# Study Guide: A Nanobody on a Helical Face of a Bacteriocin Immunity Protein

One histidine anchors this site. It lies on a helix of the target, and the starting binder surrounds it with a threonine, a tyrosine and a leucine. Around it the target offers a mixed surface: tyrosine, methionine and leucine side chains for greasy packing, a lysine that invites negative charge, and acidic residues towards the edges.

The target is a bacteriocin immunity protein from Lactiplantibacillus pentosus, a member of a class that protects bacteria from bacteriocins. The binder is a nanobody, numbered here straight along its chain. All structures and outcomes below are calculated, and none has been measured.

Target sequence: MDADAETLEQLIETAYQELVDNQQSISYKNGLKRMIHELRNGKGTQFVMIDLYHNFRENDMVPVMLPTNNQKLYQYTWHMLLLLREKELKNRHLISQLAETPTIFDPYL

Starting binder sequence: QVQLVETGGGLVQPGGSLRLSCTASGFTASNDIATWYRQAPGKQRELVAVIVDVGNSTNYTDSVRGRFTISRDNTKNMVYLQMNSLKPEDTAVYYCNVFPPNSWGQGTQVTVSS

Backbone model:
């Protein structure tokens, strides 16, 4: 497992363990568990990061209101997607999957 | 409040090296994610490098990969960017960011010109 996959898995696990079970976060929390499974089954880290971003948005998570390790996961995902978006603009891969990911200006930061 | 100060910028010839430093002043417990951004005149700010304490992961924009190295010294609350094989297109103001608490510095000018 490469260093990025190990790092992402650790960030997701600590974010998952930080969350309490409640109605507001249960769908988001279940999403994190699914993404740990995806990583362990060999899904590419770039695709899991896209899934993570959608998990934040589809569950209406406001990053600055989340516990610290969940904010850290959001920040990491944000930075990695910026690097992926830059690469996609140069090489025109994954362009449709990136259309709904953030740009350099994140209104939630 | 945490304040960051970038140092180490300057004028350098192509092929040269610089080491940028980012120093936290005031109170901070840890720097879990640190990043360097740069902004050239007339261009949008771009991410250059990121380092995460968990897993000791580093990542770079493609244009600097293999030439720049981000590192940190937690005992000194320092984040570094070692820049080797500098090119004119590396000319920019370089900014450090750390999270928590999501603080920025004022930037340091790097100019690569013959």
């Amino acid at each position: 497992m490469d260093a990025d996959a190990e790092t992402l898995e650790q960030l997701i696990e600590t974010a998952y363990q930080e969350l309490v079970d409640n109605q507001q976060s249960i769908s988001y929390k279940n999403g994190l568990k699914r993404m740990i499974h995806e990583l362990r089954n060999g899904k590419g880290t770039q695709f899991v990061m896209i899934d993570l971003y959608h998990n934040f948005r589809e569950n209406d998570m406001v990053p600055v209101m989340l516990p610290t390790n969940n904010q850290k996961l959001y920040q990491y995902t944000w930075h990695m997607l910026l690097l992926l978006r830059e690469k996609e603009l140069k090489n025109r891969h994954l362009i449709s999957q990136l259309a709904e990911t953030p740009t350099i200006f994140d209104p939630y930061l | 409040q945490v304040q960051l100060v970038e140092t180490g910028g300057g004028l350098v010839q192509p092929g040269g090296s610089l080491r940028l430093s980012c120093t936290a002043s005031g109170f901070t417990a840890s720097n879990d994610i640190a990043t360097w951004y740069r902004q050239a005149p007339g261009k949008q700010r771009e991410l250059v490098a990121v380092i995460v304490d968990v897993g000791n992961s580093t990542n770079y924009t493609d244009s600097v990969r293999g030439r720049f190295t981000i590192s940190r010294d937690n005992t000194k609350n320092m984040v570094y960017l070692q820049m080797n094989s500098l090119k004119p297109e590396d000319t920019a103001v370089y900014y450090c960011n750390v999270f928590p608490p999501n603080s920025w510095g004022q930037g340091t000018q790097v100019t690569v010109s013959s």

The histidine is target His79, touched by binder Thr35, Tyr37 and Leu47. Each step tries substitutions on the working design, the best version so far. A set predicted to improve binding is carried forward, and any other set is dropped.

## Step 1: Positions 33 and 52

Q: Tell me whether I33A together with V52F is predicted to leave the binder binding the target better or worse than the working design.

A: Worse, by prediction, so the starting design stays. In it, binder Ile33 (CDR1) packs against target Lys72, Gln75 and Tyr76, while binder Val52 (CDR2) touches target Thr7 and Tyr76. The variant's model is too uncertain to read new contacts. Alanine offers much less greasy surface than isoleucine, which may contribute, but the pair cannot be separated.

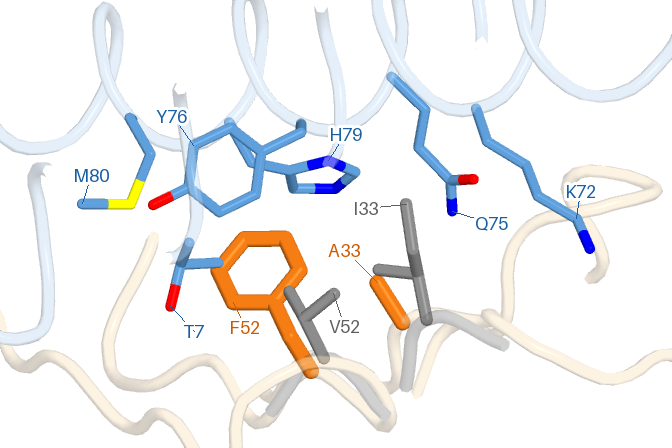
Close-up of I33A and V52F, with the old side chains gray, the new ones orange and target residues including Lys72, Tyr76 and His79 blue. Only one of the repeated predictions is pictured each time, with dashes for its possible hydrogen bonds; a bond that most other predictions lack is treated as absent in the text.

## Step 2: Positions 33, 35 and 53

Q: Is the set I33T, T35L and D53S predicted to be harmful or helpful to the complex with the target?

A: Harmful, by prediction, and the starting design remains the working one. Binder Ile33 keeps its greasy contacts there, binder Thr35 (CDR1) packs on target His79, and binder Asp53 (CDR2) has no steady partner. The variant gives no trustworthy placement. Threonine at 33 is more polar than isoleucine, a plausible handicap beside target Tyr76, though any of the three could be responsible.

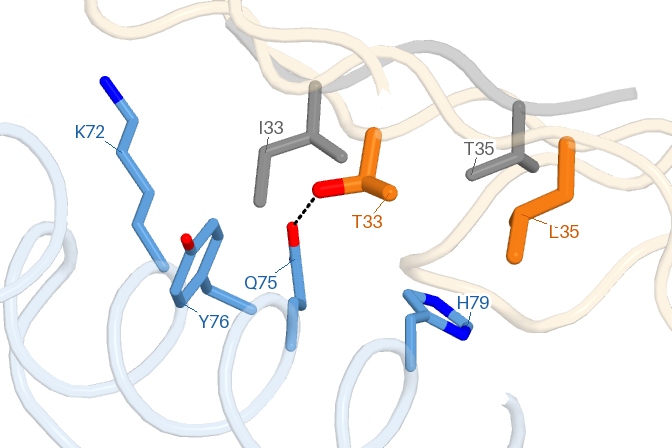
Close-up of I33T and T35L with target residues Lys72, Gln75, Tyr76 and His79.

## Step 3: Positions 33, 100 and 101

Q: Does combining I33L, P100Q and P101G strengthen the predicted binding of the binder to the target?

A: Yes, predicted binding becomes far stronger, and all three substitutions join the working design. Binder Leu33 still packs on target Gln75 and Tyr76 but gives up Lys72. In CDR3, the old prolines had no steady contact; Gln100 now lightly meets target Gln71 and Gln75, and Gly101 touches nothing steadily. Elsewhere, binder Leu47 gains target Leu82, Val52 gains Lys72 and Phe99 gains Thr68, while Val50 loses Met80. The like charges of binder Arg65 and target Lys87 also move apart. Wider packing may help, but these contacts don't fully explain so large a gain or show which substitution drives it.

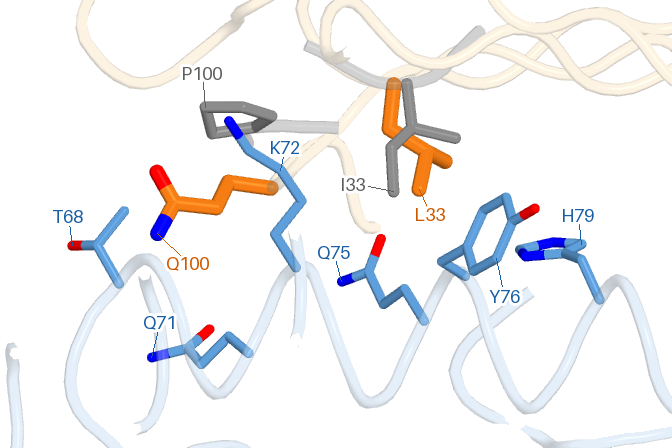
Close-up of I33L and P100Q with target residues including Gln71, Gln75 and Tyr76.

## Step 4: Positions 57 and 100

Q: Claim: the variant with S57Y and Q100N and the working design are predicted to bind the target about equally. True or false?

A: False; the variant is predicted to bind far worse, and it is dropped. In the working design, binder Ser57 (CDR2) packs on target Thr7, and binder Gln100 makes only light contact with target Gln71 and Gln75. No reliable variant model shows what replaces these. Tyrosine is much bulkier than serine, so crowding near Thr7 is a reasonable suspicion, not a demonstrated cause.

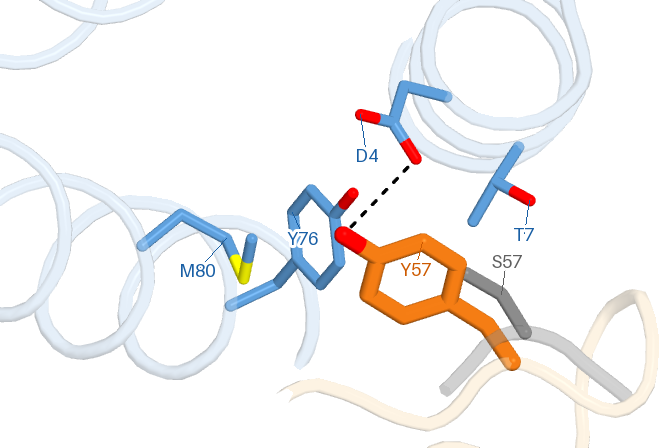
Close-up of S57Y with target residues Asp4, Thr7, Tyr76 and Met80.

## Step 5: Positions 52, 55 and 102

Q: Tell me whether V52P, G55D and N102Q together are predicted to leave the binder binding the target better or worse than the working design.

A: Far worse, by prediction, so none is kept. Before the change, binder Val52 packs on target Lys72 and Tyr76, binder Gly55 (CDR2) lightly meets target Gln10, and binder Asn102 (CDR3) has no steady contact. The new arrangement can't be read with confidence. Proline restricts the backbone, which may disturb CDR2, but the three effects remain tangled.

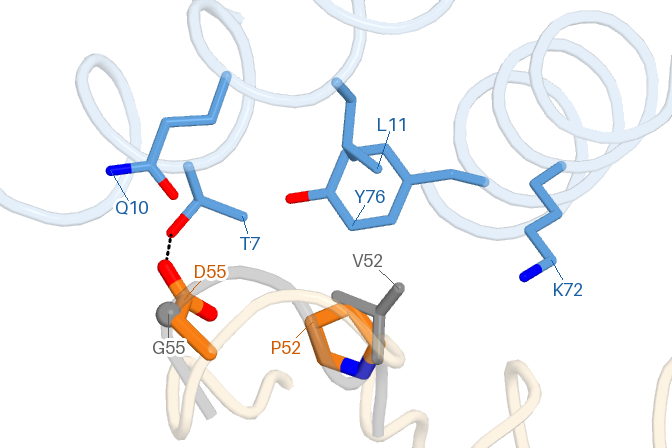
Close-up of V52P and G55D with target residues including Thr7, Gln10, Lys72 and Tyr76.

## Step 6: Positions 32, 33 and 101

Q: Is the set D32Y, L33I and G101A predicted to be harmful or helpful to the complex with the target?

A: Very harmful, by prediction, and the working design is unchanged. Its binder Asp32 (CDR1) lies near target Lys72 with only slight contact, Leu33 packs on target Gln75 and Tyr76, and Gly101 has no steady partner. The variant's pose is unclear. Tyrosine removes a negative charge close to a lysine, a likely cost. L33I also restores the starting residue, so blame can't be assigned.

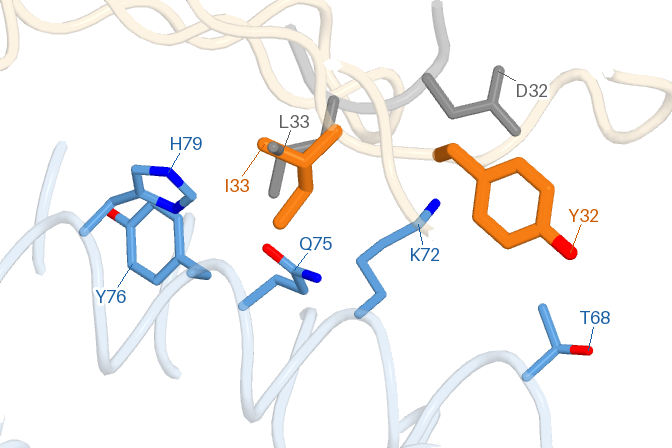
Close-up of D32Y and L33I with target residues including Lys72, Gln75 and Tyr76.

## Step 7: Positions 97 and 100

Q: Does pairing N97I with Q100N strengthen the predicted binding of the binder to the target?

A: No, predicted binding stays about the same, and the working design is retained. Binder Asn97 (CDR3) had no steady contact, whereas Ile97 packs on target Phe105, greasy against aromatic. Binder Tyr37 and Trp104 also reach Phe105, and Leu33 gains target Lys72. Against this, Val52 loses Lys72 and binder Asn59 loses its hydrogen bond to target Asp4. Asn100 still lightly touches target Gln71 but not Gln75. These gains and losses may roughly cancel. Q100N is tolerated in this pairing, which hints that S57Y did more of the damage in step 4.

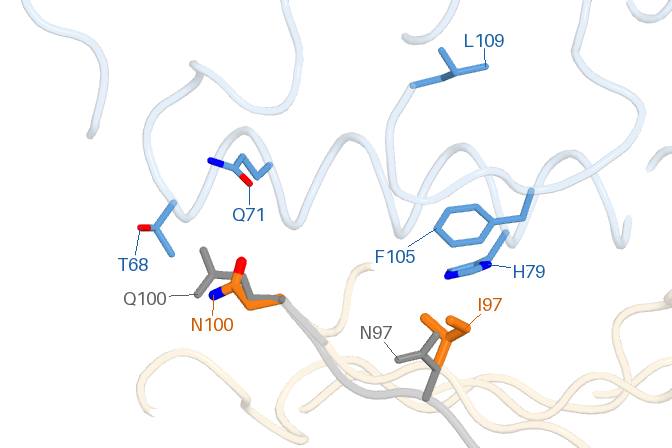
Close-up of N97I and Q100N with target residues including Gln71, His79 and Phe105.

## Step 8: Positions 32 and 59

Q: Claim: the variant with D32L and N59Q and the working design are predicted to bind the target about equally. True or false?

A: False; the variant is predicted to bind far worse and is set aside. Binder Asp32 sits lightly against target Lys72, and binder Asn59 (CDR2) hydrogen-bonds to target Asp4 while packing on Met80. The variant's own contacts are unresolved. Glutamine keeps asparagine's polar group but is longer, so it may not fit the same spot; the lost charge at 32 is an equally open explanation.

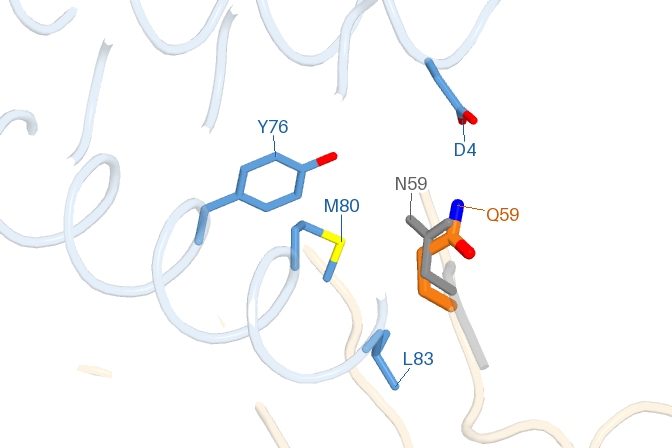
Close-up of N59Q with target residues Asp4, Tyr76, Met80 and Leu83.

## Step 9: Positions 32, 33 and 52

Q: Tell me whether D32Y, L33D and V52I together are predicted to leave the binder binding the target better or worse than the working design.

A: Far worse, by prediction, and nothing is carried forward. Binder Leu33 packs on target Gln75 and Tyr76, Val52 on target Lys72 and Tyr76, and Asp32 only grazes Lys72. No dependable variant pose is available. Aspartate at 33 puts a charge where a greasy side chain was packing, probably a poor exchange, though the other two substitutions may add to the loss.

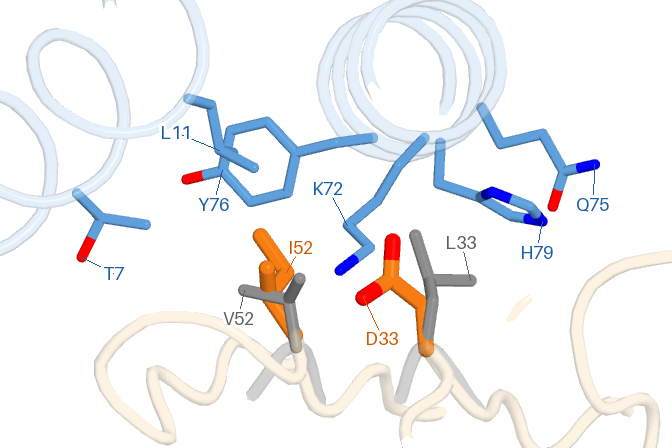
Close-up of L33D and V52I, with the variant laid onto the earlier design's pose and target residues including Lys72, Gln75 and Tyr76.

## Step 10: Positions 50, 57 and 100

Q: Is the set V50L, S57W and Q100L predicted to be harmful or helpful to the complex with the target?

A: Strongly harmful, by prediction, so the working design stands. There, binder Val50 (CDR2) packs on target His79, Ser57 on target Thr7, and Gln100 lightly on target Gln71 and Gln75. What the new side chains do is not resolved. Tryptophan is far larger than serine, so crowding is again a fair inference, but not one this trio can isolate.

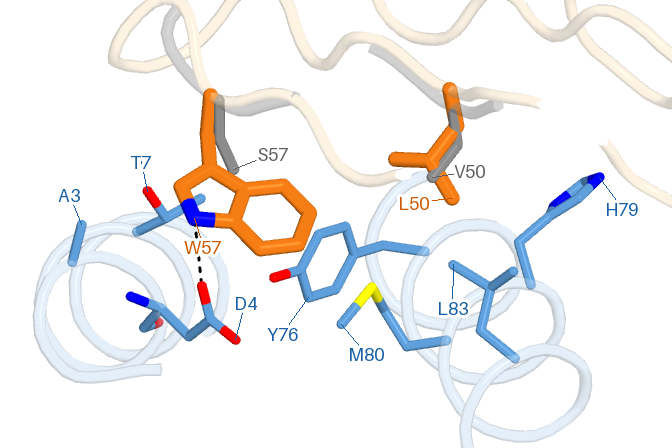
Close-up of V50L and S57W with target residues including Thr7, His79 and Met80.

## Step 11: Positions 32, 57 and 100

Q: Does combining D32E, S57G and Q100D strengthen the predicted binding of the binder to the target?

A: No, predicted binding gets far weaker, and the set is rejected. This time the contacts can be read. Binder Glu32 loses even the light touch on target Lys72, Gly57 only brushes target Thr7, and Asp100 has no steady partner. Binder Val54 also loses Thr7, Phe99 loses target Thr68, and Asn59 swaps its hydrogen bond to target Asp4 for packing on Leu83. Glycine has no side chain with which to replace serine's contact, a probable part of the loss. Keeping a negative charge at 32 is not enough to rescue the set.

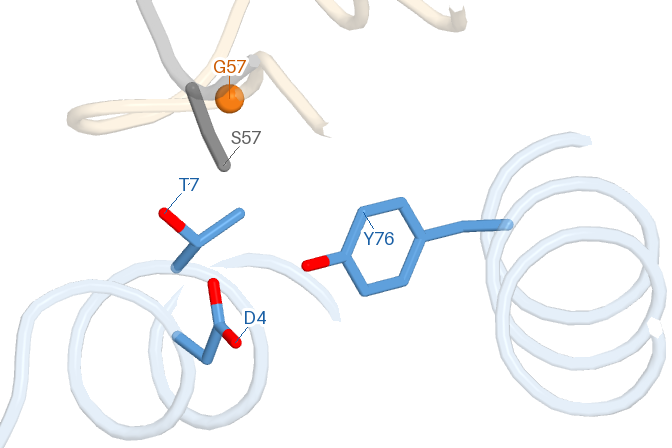
Close-up of S57G with target residues Asp4, Thr7 and Tyr76.

## Step 12: Positions 32 and 102

Q: Claim: the variant with D32Y and N102K and the working design are predicted to bind the target about equally. True or false?

A: False; the variant is predicted to bind far worse, and the working design is kept. Binder Lys102 gains packing on target Tyr108 and Leu109, where Asn102 had no steady contact. Binder Val50 gains target Met80 and Asn59 gains Leu83. But Tyr32 has no steady contact, and Asn59 loses its hydrogen bond to target Asp4. Losing the negative charge near target Lys72 may matter, yet the contacts alone don't account for such a large drop.

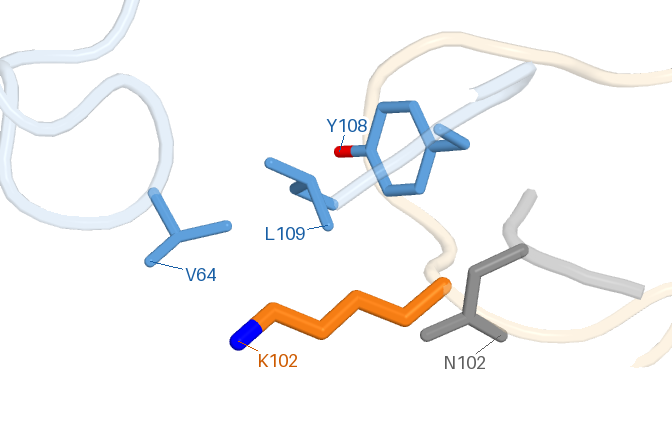
Close-up of N102K with target residues Val64, Tyr108 and Leu109.

## Step 13: Positions 33 and 102

Q: Tell me whether L33F with N102S is predicted to leave the binder binding the target better or worse than the working design.

A: Far worse, by prediction, so Leu33 and Asn102 remain. Binder Leu33 packs on target Gln75 and Tyr76; Asn102 has no steady partner to lose. The variant can't be placed confidently. Phenylalanine is greasy too, but larger and flat, so its shape may suit this spot poorly. The serine's share is unknown.

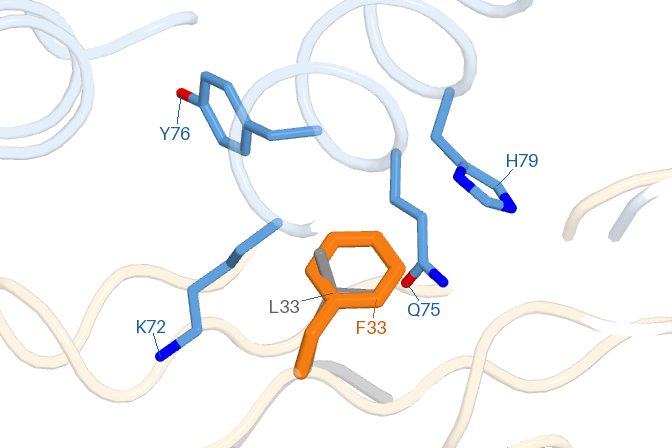
Close-up of L33F with target residues Lys72, Gln75, Tyr76 and His79.

## Step 14: Positions 59 and 100

Q: Is the pair N59F and Q100S predicted to be harmful or helpful to the complex with the target?

A: Very harmful, by prediction, and neither substitution is adopted. Binder Asn59 hydrogen-bonds to target Asp4 and packs on target Met80, while Gln100 makes light contact with target Gln71 and Gln75. The replacement contacts are uncertain. Phenylalanine's side chain cannot hydrogen-bond to Asp4 as asparagine's can, a plausible cost, with Q100S as a possible accomplice.

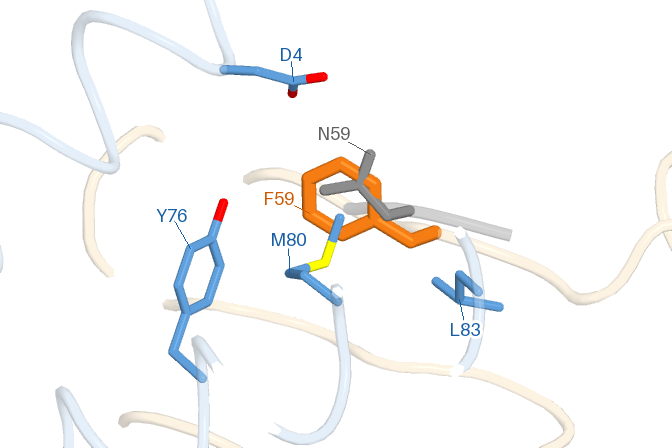
Close-up of N59F with target residues Asp4, Tyr76, Met80 and Leu83.

## Step 15: Positions 53, 57 and 99

Q: Does combining D53N, S57N and F99R strengthen the predicted binding of the binder to the target?

A: No, predicted binding becomes far weaker, and the working design holds. In that design, binder Asp53 forms a salt bridge with target Lys72, Ser57 packs on target Thr7, and Phe99 (CDR3) packs on target Thr68, Gln71, Lys72 and Gln75. No firm variant model emerges. Charge offers a likely reason: asparagine removes Lys72's negative partner, and arginine brings a second positive charge nearby. The share of each change stays unknown.

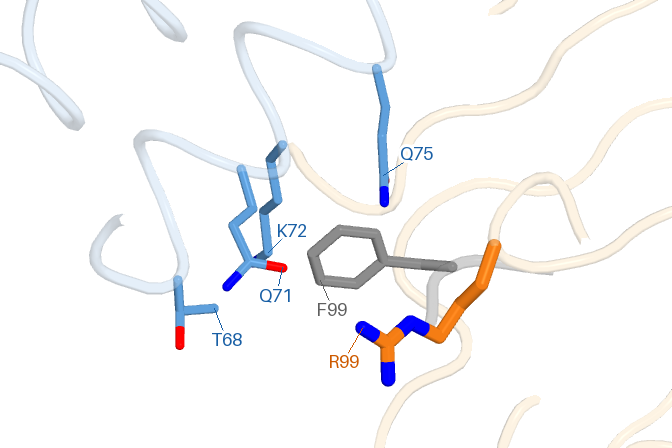
Close-up of F99R with target residues Thr68, Gln71, Lys72 and Gln75.

## Step 16: Positions 32, 33 and 54

Q: Claim: the variant with D32A, L33I and V54I and the working design are predicted to bind the target about equally. True or false?

A: False; the variant is predicted to bind far worse, and all three substitutions are discarded. Binder Asp32 lightly meets target Lys72, Leu33 packs on target Gln75 and Tyr76, and Val54 (CDR2) packs on target Thr7, Gln10 and Leu11. The altered contacts can't be trusted. Alanine removes the negative charge near Lys72, a possible cause, but the modest-looking changes at 33 and 54 may matter as well.

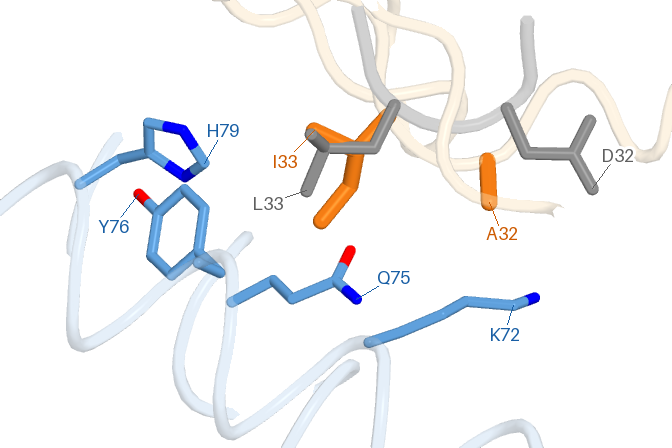
Close-up of D32A and L33I with target residues Lys72, Gln75, Tyr76 and His79.

## Step 17: Positions 58 and 99

Q: Tell me whether T58A with F99L is predicted to leave the binder binding the target better or worse than the working design.

A: Better, by prediction, and both substitutions enter the working design. Binder position 58 (CDR2) has no steady target contact before or after. Binder Leu99 keeps the packing of Phe99 on target Gln71, Lys72 and Gln75 but gives up Thr68. Binder Leu33 gains Lys72, while Asn59 loses its hydrogen bond to target Asp4. Leucine is smaller yet still greasy, which may suit the site, although the contacts don't settle why the pair gains.

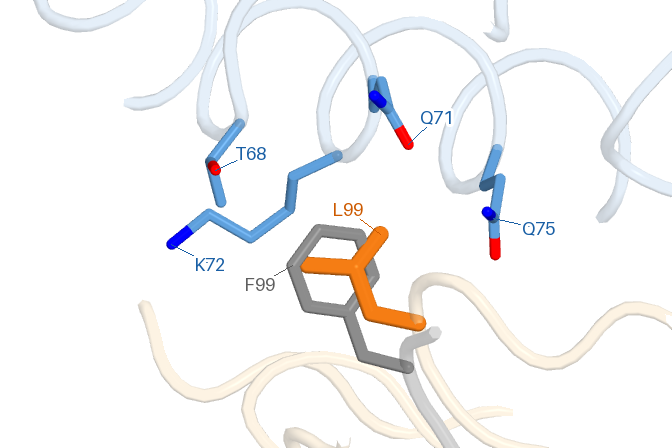
Close-up of F99L with target residues Thr68, Gln71, Lys72 and Gln75.

## Step 18: Positions 33 and 50

Q: Is the pair L33G and V50I predicted to be harmful or helpful to the complex with the target?

A: Very harmful, by prediction, so the working design keeps Leu33 and Val50. Binder Leu33 had packed on target Lys72, Gln75 and Tyr76; Gly33 has no steady contact. Binder Ile50 keeps target His79 and adds Tyr76, and Asn59 regains its hydrogen bond to Asp4. Still, Val52 loses Lys72, Val54 loses Thr7 and Leu99 loses Gln71. The missing greasy side chain at 33 is the likeliest culprit.

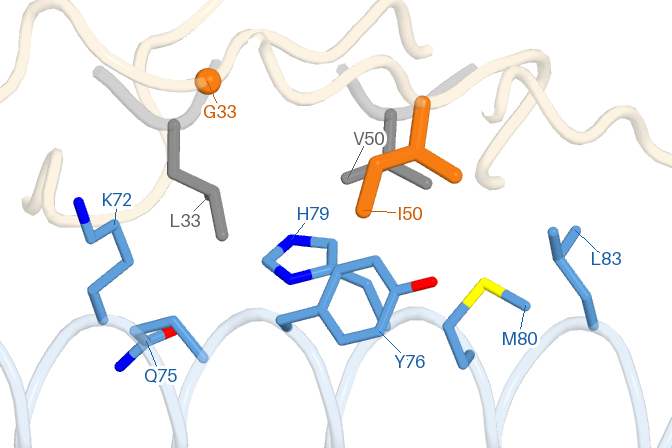
Close-up of L33G and V50I with target residues including Lys72, Gln75, Tyr76 and His79.

## Step 19: Positions 32 and 102

Q: Does pairing D32F with N102S strengthen the predicted binding of the binder to the target?

A: No, predicted binding gets far weaker, and the pair is not kept. Binder Phe32 packs on target Thr68 and Lys72, more contact than Asp32 made, but Leu33 loses Lys72. Position 102 has no steady contact either way. Swapping a negative charge for a greasy ring beside a lysine may cost more than the packing returns, though the contacts don't prove it.

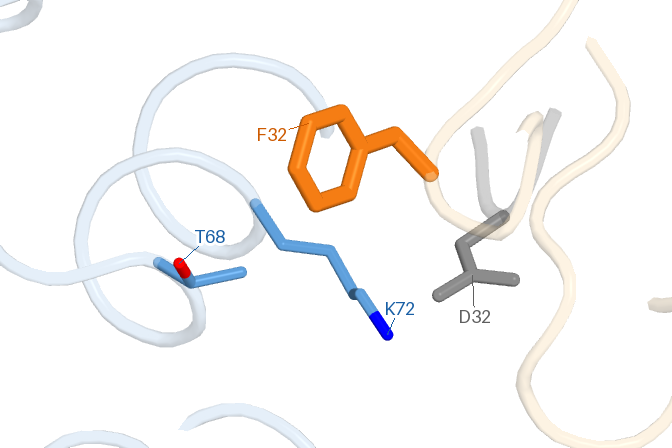
Close-up of D32F with target residues Thr68 and Lys72.

## The Best Design and Its Lessons

The best design is the one reached in step 17. It differs from the start by I33L, T58A, F99L, P100Q and P101G, and its predicted binding is far stronger.

Final binder sequence: QVQLVETGGGLVQPGGSLRLSCTASGFTASNDLATWYRQAPGKQRELVAVIVDVGNSANYTDSVRGRFTISRDNTKNMVYLQMNSLKPEDTAVYYCNVLQGNSWGQGTQVTVSS

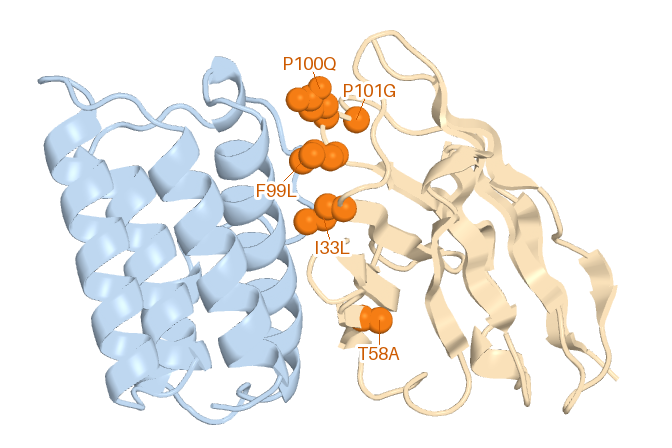
The whole final complex, with the target pale blue, the binder pale orange and the side chains that differ from the start shown as orange spheres.

What does this target want from a binder? Around target Lys72, Gln75 and Tyr76, the predictions favor leucine at binder position 33. Smaller, polar, charged and aromatic replacements all sat in losing sets, as did a return to isoleucine. At 99, leucine appears in the better design, while arginine appears in a losing one.

Near Lys72, the predictions favor keeping aspartate at 32 and 53. Every change at 32 accompanied a loss, even glutamate, so charge alone isn't the whole story. Close to target Thr7, they favor small, polar Ser57; larger residues and glycine all fared poorly in combination. Val50, Val52 and Val54 supply compact greasy contacts, and no replacement there appeared in a gain. Asn59 packs on target Met80, but its hydrogen bond to Asp4 is not essential, since the best design lacks it. Thr35, Tyr37 and Leu47 gather around target His79; of these, only Thr35 was changed, in a losing set.

The main things to avoid are lost greasy packing at 33, positive charge near Lys72 and bulk at 57. New contacts alone are no guarantee, as N102K and D32F show. Because every trial combined substitutions, these remain predicted preferences rather than isolated effects.